The target is a predicted Zn-dependent protease with a minimal metalloprotease (MMP)-like domain, from Verrucomicrobiales.

Target sequence: MASRDASLDAVADAVIRTTLHSLPEPVRVAAESCVIEAVNLTDCLAAGEALEDDLLGLFEGAALTEAEPESPLQLPRIRLFIDNLWEFAERDTSRFRDEVRITLLHELGHYLGYNEDEIAHRGLE

Starting nanobody sequence: QLQLVESGGGLVQAGGSMRLSCAASRNIAGMIVGWHRQAPGKQRELVAKILAEFLGYWDSVKGRFTISRDNTKNTVYLQMNSLKVEDTAVYYCAAFDAKTERTYWGQGTQVTVSS

Modelled complex:
Amino acid sequence: MASRDASLDAVADAVIRTTLHSLPEPVRVAAESCVIEAVNLTDCLAAGEALEDDLLGLFEGAALTEAEPESPLQLPRIRLFIDNLWEFAERDTSRFRDEVRITLLHELGHYLGYNEDEIAHRGLE
Amino acid sequence: QLQLVESGGGLVQAGGSMRLSCAASRNIAGMIVGWHRQAPGKQRELVAKILAEFLGYWDSVKGRFTISRDNTKNTVYLQMNSLKVEDTAVYYCAAFDAKTERTYWGQGTQVTVSS
Repeated sequence: MASRDASLDAVADAVIRTTLHSLPEPVRVAAESCVIEAVNLTDCLAAGEALEDDLLGLFEGAALTEAEPESPLQLPRIRLFIDNLWEFAERDTSRFRDEVRITLLHELGHYLGYNEDEIAHRGLE
Repeated sequence: QLQLVESGGGLVQAGGSMRLSCAASRNIAGMIVGWHRQAPGKQRELVAKILAEFLGYWDSVKGRFTISRDNTKNTVYLQMNSLKVEDTAVYYCAAFDAKTERTYWGQGTQVTVSS
């Protein structure tokens, strides 16, 4: 399994922090109860996860607008697949920053309980 | 280190309304707070949750129950309308601190809905 360039991890982490800091306070407070990770999809696949191989991001867990009767207090998770994001950005650092931000905002839309049409209309793409 | 005290339960006729309160011993504004219920012989079920301004409901109570909070009183409420006999249960308040991953529970309040 090929390891990921640590500088891409650092760039993604900085974009995540900047993006979250810029959110309105209610959204920023809500995001503190969501695990947000920059990872390589190839590492997840090598660990045996059944994931689509072209994902840029993934929200896992219950949206804030849903109450599931069982185990509702586990932390939801957003994963940003920085290896795929890098390739999608055509290995350009400026585009990579934009795509990390766009993908994070899109997955936050799912956490907040928006469907795909609502995400598009609210500019979370 | 956090105490939750529920109040407001009791007996109510079907179709009636009732408001439960969950008073916290300290500030819970950053925590996920949920109302759970447990009927005899059943598992405890989350019916509503609140985090900041975001509200979540189990489908079976959506439109009938409303969760809210008053941060100046460290209190979370559950307004229950159009009550059904099936809503009879002990109702528990729980608060989840995402930073420590600890869950705090109240002692529960009985809600009994008679036909």

Every structure here, and every gain, loss or lack of change, is estimated by computation rather than measured.

## Candidate 1: F96L

What happens when F96L swaps an aromatic ring in the binder's CDR3 for a branched aliphatic chain?

Predicted affinity is higher, and this candidate becomes the parent. Leucine keeps the contacts with target L73 and L75 and adds Q74, so it may fit this loop better. Elsewhere, binder G30 gains a backbone hydrogen bond to target S33 and binder K49 reaches target L73, while binder F54 loses target V27.

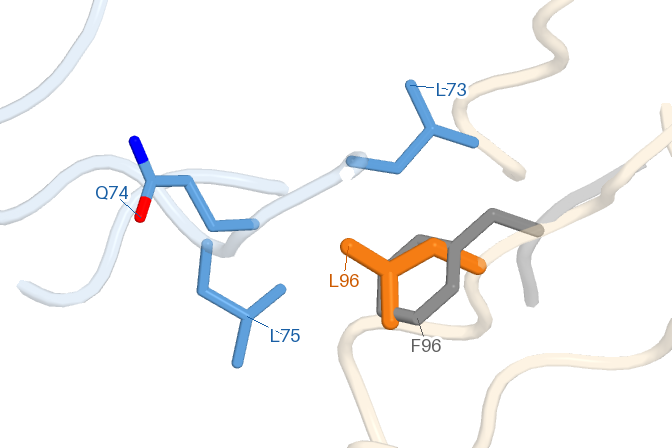
F96L beside target L73, Q74 and L75, with the old side chain gray, the new one orange and target residues blue. Only one of the repeated predictions is pictured each time, with dashes for its possible hydrogen bonds; a bond that most other predictions lack is treated as absent in the text.

## Candidate 2: K49N

How does K49N, a shorter, neutral side chain in CDR2, compare with the parent?

It brings a large predicted loss. The parent's lysine hydrogen-bonds to the backbone of target A63 and E66 and lies against L64 and L73. Asparagine probably cannot reach as far, and no reliable binding arrangement emerges.

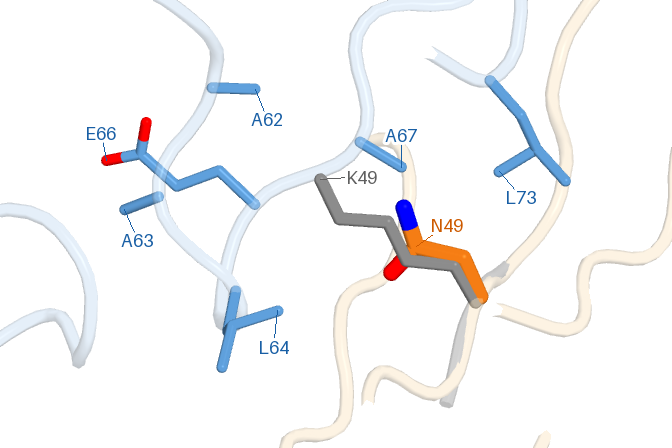
K49N superimposed on the parent's pose, near target A63, L64 and E66.

## Candidate 3: G56Y

What does G56Y do by placing a ring where CDR2 has no side chain?

It is expected to hurt. Tyrosine touches target E66 and A67, but glycine's backbone hydrogen bond with target L64 disappears. Other contacts rearrange, with binder E45 losing target P69 and binder L46 losing target A67, which suggests that the bulk shifts the binder along this loop.

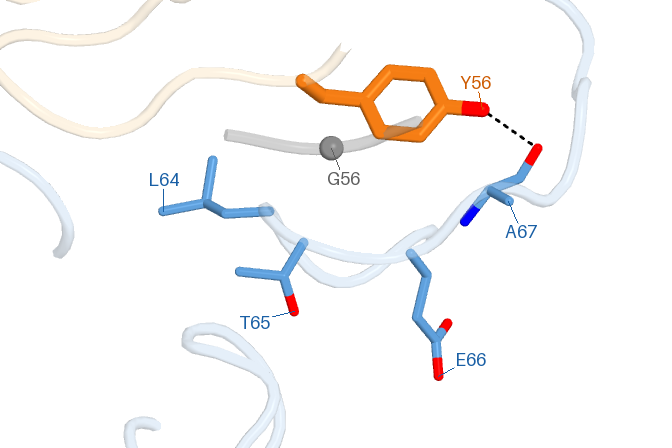
G56Y beside target L64, T65, E66 and A67.

## Candidate 4: I32M

Does it matter when I32M puts an unbranched side chain in CDR1?

The mutation is predicted to be neutral, so the parent stays. Isoleucine touches target S33 and L73, whereas methionine keeps only L73. Binder G30 also loses its hydrogen bond to target S33, so these S33 contacts appear dispensable.

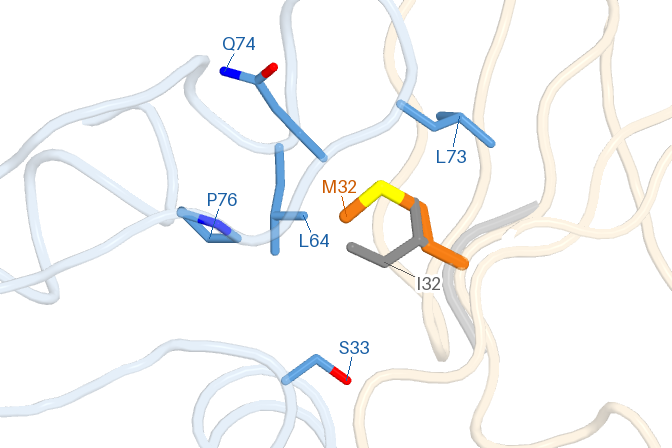
I32M with target S33, L64 and L73.

## Candidate 5: K49Y

What follows when K49Y makes the CDR2 lysine aromatic?

Predicted affinity is far lower, and the binder cannot be placed with confidence. A rigid, neutral ring is probably a poor substitute for the flexible chain that delivers a charged amine to the backbone of target A63 and E66.

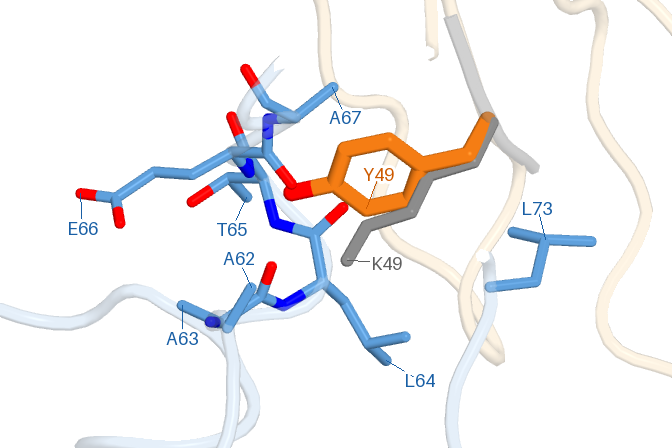
K49Y overlaid on the parent's pose, near target A63, L64, E66 and L73.

## Candidate 6: L51Y

How does the larger, more polar side chain of L51Y fare in CDR2?

It is predicted to be deleterious. Leucine sits against target A30 and L64. Tyrosine keeps L64, trades A30 for V29 and S33, and hydrogen-bonds to the target's V29 backbone. However, binder G30 and G56 lose their hydrogen bonds to target S33 and L64, so the ring may be displacing its neighbors.

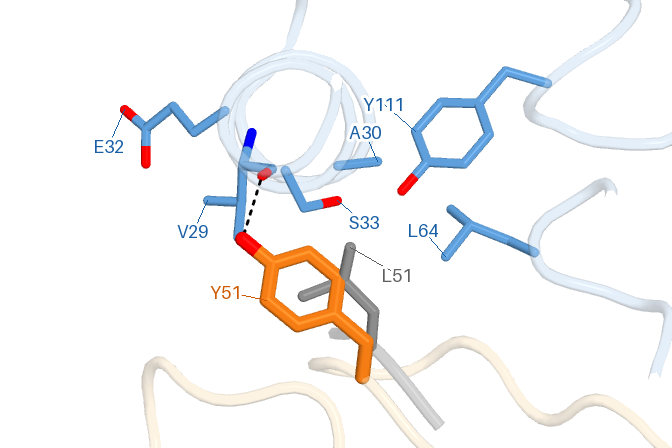
L51Y among target V29, A30, S33 and L64.

## Candidate 7: K49R and F54I

What is the effect of pairing K49R with F54I in CDR2?

The pair gives a large predicted loss, with no dependable model of the complex. In the parent, the lysine bonds to the target backbone and the phenylalanine meets target A30, L64 and L112. Preserving charge and hydrophobicity is apparently not enough, though this candidate cannot separate the two mutations.

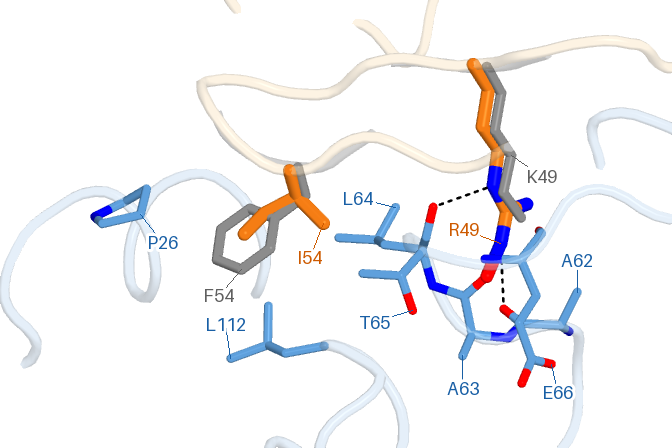
K49R and F54I with target P26, A63, L64, E66 and L112.

## Candidate 8: W58A

What happens when W58A trims a CDR2 tryptophan to a methyl group?

Predicted affinity is lower. Tryptophan rests on target P69, whereas alanine only grazes target A67 and P69. Aromatic faces pair well with proline rings, and losing that pairing probably explains the drop.

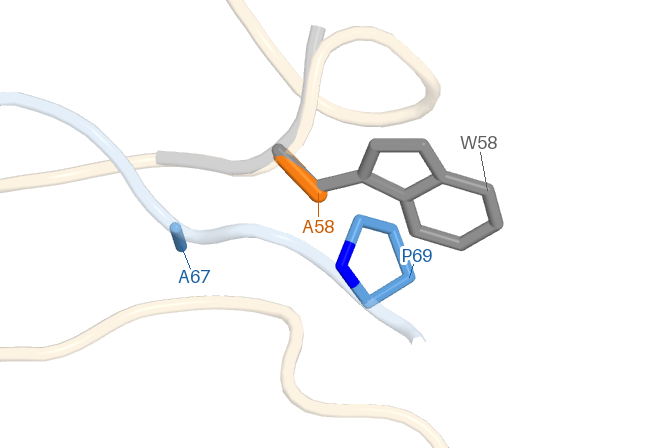
W58A beside target A67 and P69.

## Candidate 9: L55G and G56K

How do the adjacent CDR2 mutations L55G and G56K fare together?

They are expected to hurt badly, and the binder's placement becomes uncertain. The parent's L55 only brushes target L64 and T65, while its G56 forms a backbone hydrogen bond with target L64. Lysine may crowd that close approach, or the new glycine may loosen the loop.

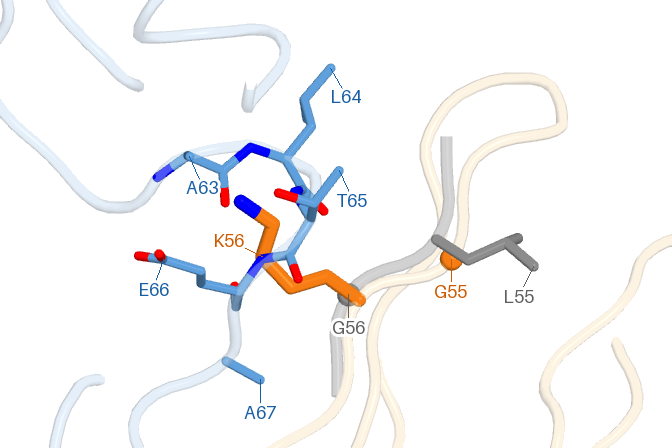
L55G and G56K laid onto the parent's pose, along target A63 to A67.

## Candidate 10: E53I and W58A

What results from combining E53I with W58A in CDR2?

The combination is predicted to be deleterious. Isoleucine touches target P26 as glutamate does, and binder F54 picks up target V27, but alanine again gives up most of the contact with target P69. W58A is a predicted loss by itself and could account for the outcome.

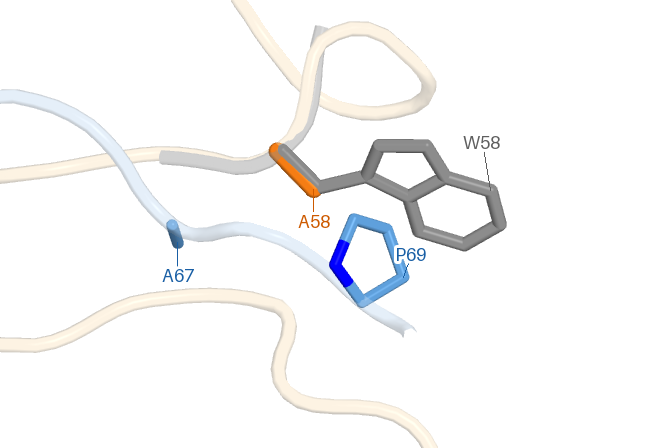
The W58A mutation of this pair, with target A67 and P69.

## Candidate 11: L96M

What does the more flexible side chain of L96M do in CDR3?

Predicted affinity is about the same, and leucine is retained. Both residues contact target L73, Q74 and L75, suggesting that either aliphatic chain suits this patch. Binder F54 gains target Y114, while binder Y57 loses its backbone hydrogen bond with target A67.

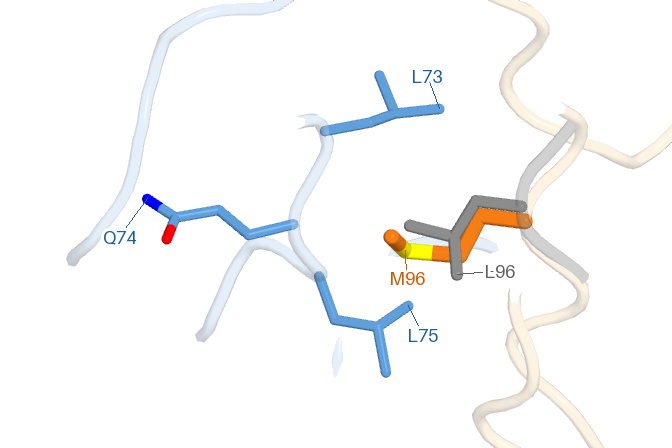
L96M against target L73, Q74 and L75.

## Candidate 12: A98D

What happens when A98D adds a negative charge to CDR3?

A large predicted loss follows, leaving no trustworthy bound structure. The parent's alanine sits against target S33. A carboxylate there may be costly to shield from water, or may be repelled by nearby target E32.

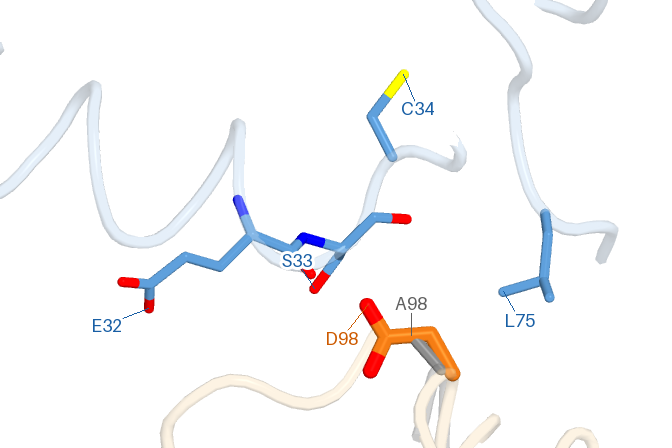
A98D superimposed on the parent's pose, near target E32, S33 and C34.

## Candidate 13: L55F

Does an aromatic ring introduced into CDR2 by L55F change anything?

It is predicted to be neutral and is not carried forward. Like leucine, phenylalanine only skims target L64 and T65, so this side chain seems to contribute little. Binder Y57 loses its backbone hydrogen bond with target A67 at no evident cost.

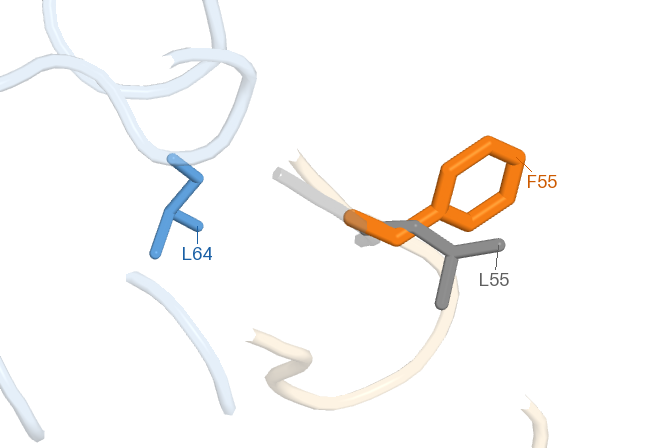
L55F near target L64.

## Candidate 14: A98W

How does CDR3 respond to the bulk of A98W?

Predicted affinity is lower. Tryptophan keeps alanine's contact with target S33 and adds E32, but binder G30 loses its hydrogen bond to target S33. Taken with A98D, this suggests a position suited to a small, uncharged residue.

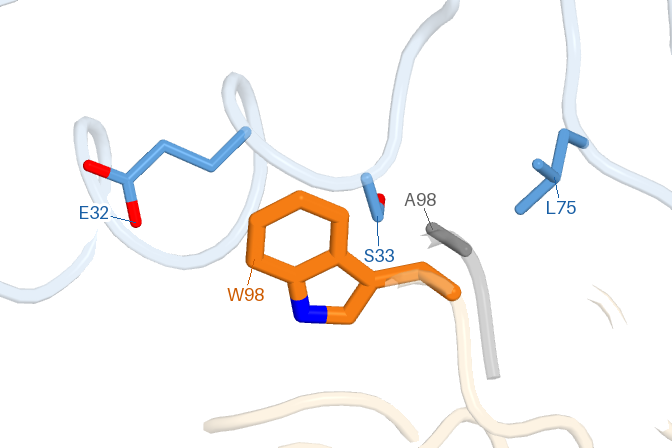
A98W with target E32, S33 and L75.

## Candidate 15: K49M

What if K49M keeps a long, flexible side chain in CDR2 but removes the amine?

The mutation is predicted to be strongly deleterious, and no convincing complex is found. Methionine could in principle lie against target L64 and L73, but it cannot donate hydrogen bonds to target A63 and E66. That points to lysine's amine as a key feature.

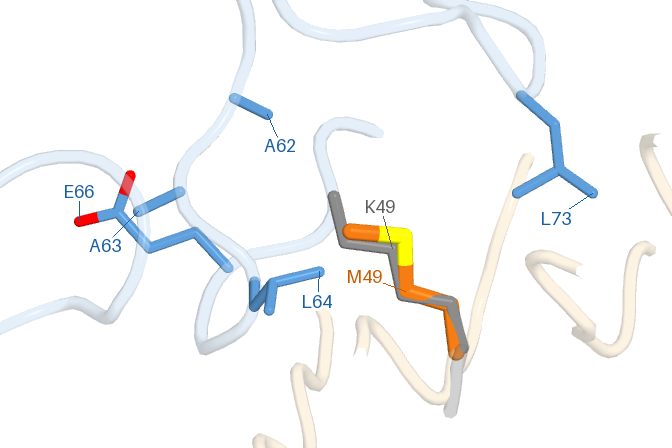
K49M overlaid on the parent's pose, near target A63, L64, E66 and L73.

## Candidate 16: I32T

What is the effect of I32T, a smaller, polar residue in CDR1?

It gives a predicted gain and becomes the new parent, alongside F96L. Threonine keeps target L73, while its contact with target S33 and the hydrogen bond from binder G30 both go. The neutral I32M shares those changes, so they do not explain the gain. Binder F54 now also reaches target P26 and V27, which may contribute.

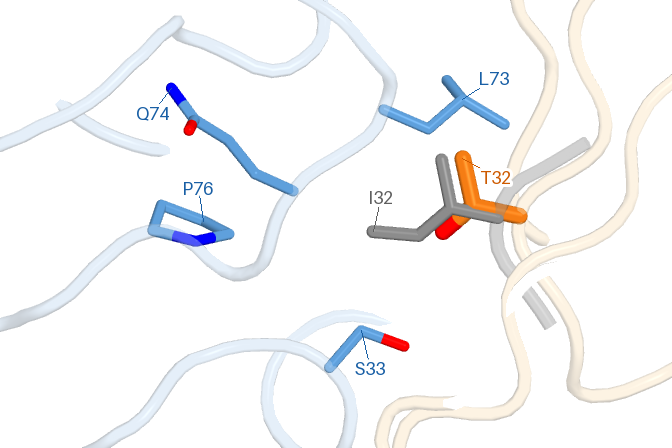
I32T with target S33, L73 and Q74.

## Candidate 17: A52V and L55A

How do A52V and L55A fare, enlarging one CDR2 side chain and shrinking another?

Together they are expected to help, and both pass into the parent. Valine settles against target P26 and V29, which alanine scarcely reaches. Binder position 55 stays marginal, and binder F54 loses target V27. Better hydrophobic packing on the target helix is a plausible cause, but neither mutation is tested alone.

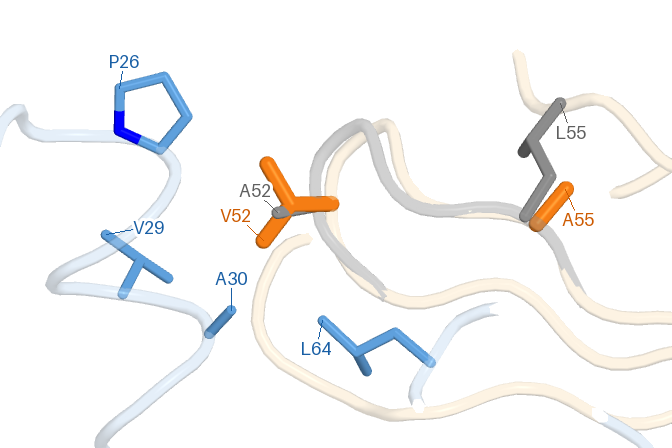
A52V and L55A with target P26, V29, A30 and L64.

## Candidate 18: F54M

What happens when F54M replaces a CDR2 ring with a flexible hydrophobic chain?

Predicted affinity is far lower. Phenylalanine spans target P26, A30, L64 and L112, while methionine retains only L64. Binder L46 and E53 also lose target L73 and P26, respectively. The broad ring seems necessary to bridge the target's helices and loop.

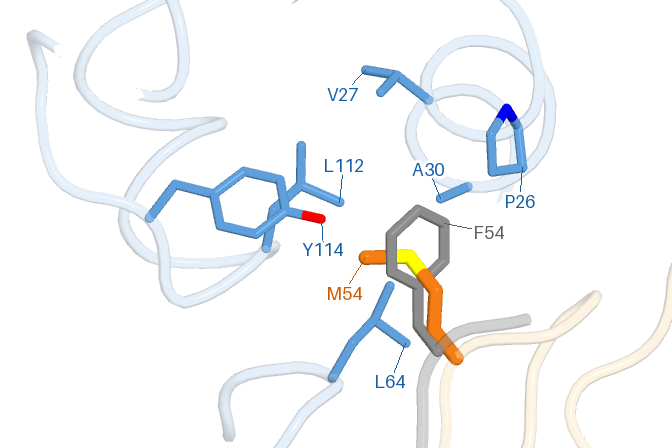
F54M among target P26, A30, L64 and L112.

## Candidate 19: F54I and T103F

What comes of combining F54I in CDR2 with T103F in CDR3?

The result is a large predicted loss. Isoleucine keeps target L64 but loses P26, A30 and L112. The new phenylalanine meets target L73, which threonine hardly reaches, while binder H36 loses that contact. The resemblance to F54M implicates position 54, although T103F is not isolated.

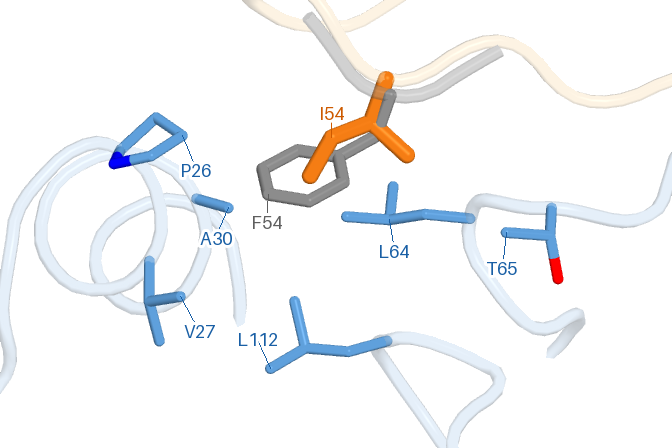
F54I among target P26, A30, L64 and L112.

## What this target wants from a binder

The best design is candidate 17, carrying I32T, A52V, L55A and F96L. Its predicted affinity is far higher than the starting design's, and its interface is modelled with confidence.

Final sequence: QLQLVESGGGLVQAGGSMRLSCAASRNIAGMTVGWHRQAPGKQRELVAKILVEFAGYWDSVKGRFTISRDNTKNTVYLQMNSLKVEDTAVYYCAALDAKTERTYWGQGTQVTVSS

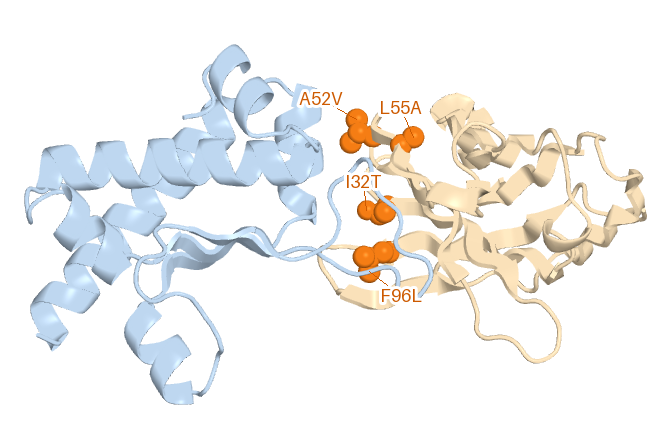
The whole final complex, with the target pale blue, the binder pale orange and side chains that differ from the start as orange spheres.

The predictions favor an interface centered on CDR2. Binder K49 supplies an amine to the backbone of target A63 and E66, and binder F54 spreads an aromatic ring across target P26, A30, L64 and L112. Every candidate that replaces either is a large predicted loss. Along the target loop, the models prefer glycine at binder position 56 for a close backbone approach to target L64, and tryptophan at 58 against target P69.

Around this core, they favor moderately sized binder residues: leucine at 51, leucine or methionine at 96, threonine at 32, alanine at 98, and valine at 52, at least when paired with alanine at the seemingly tolerant position 55. They disfavor large rings at 51, 56 and 98, even when these add contacts, and a negative charge at 98.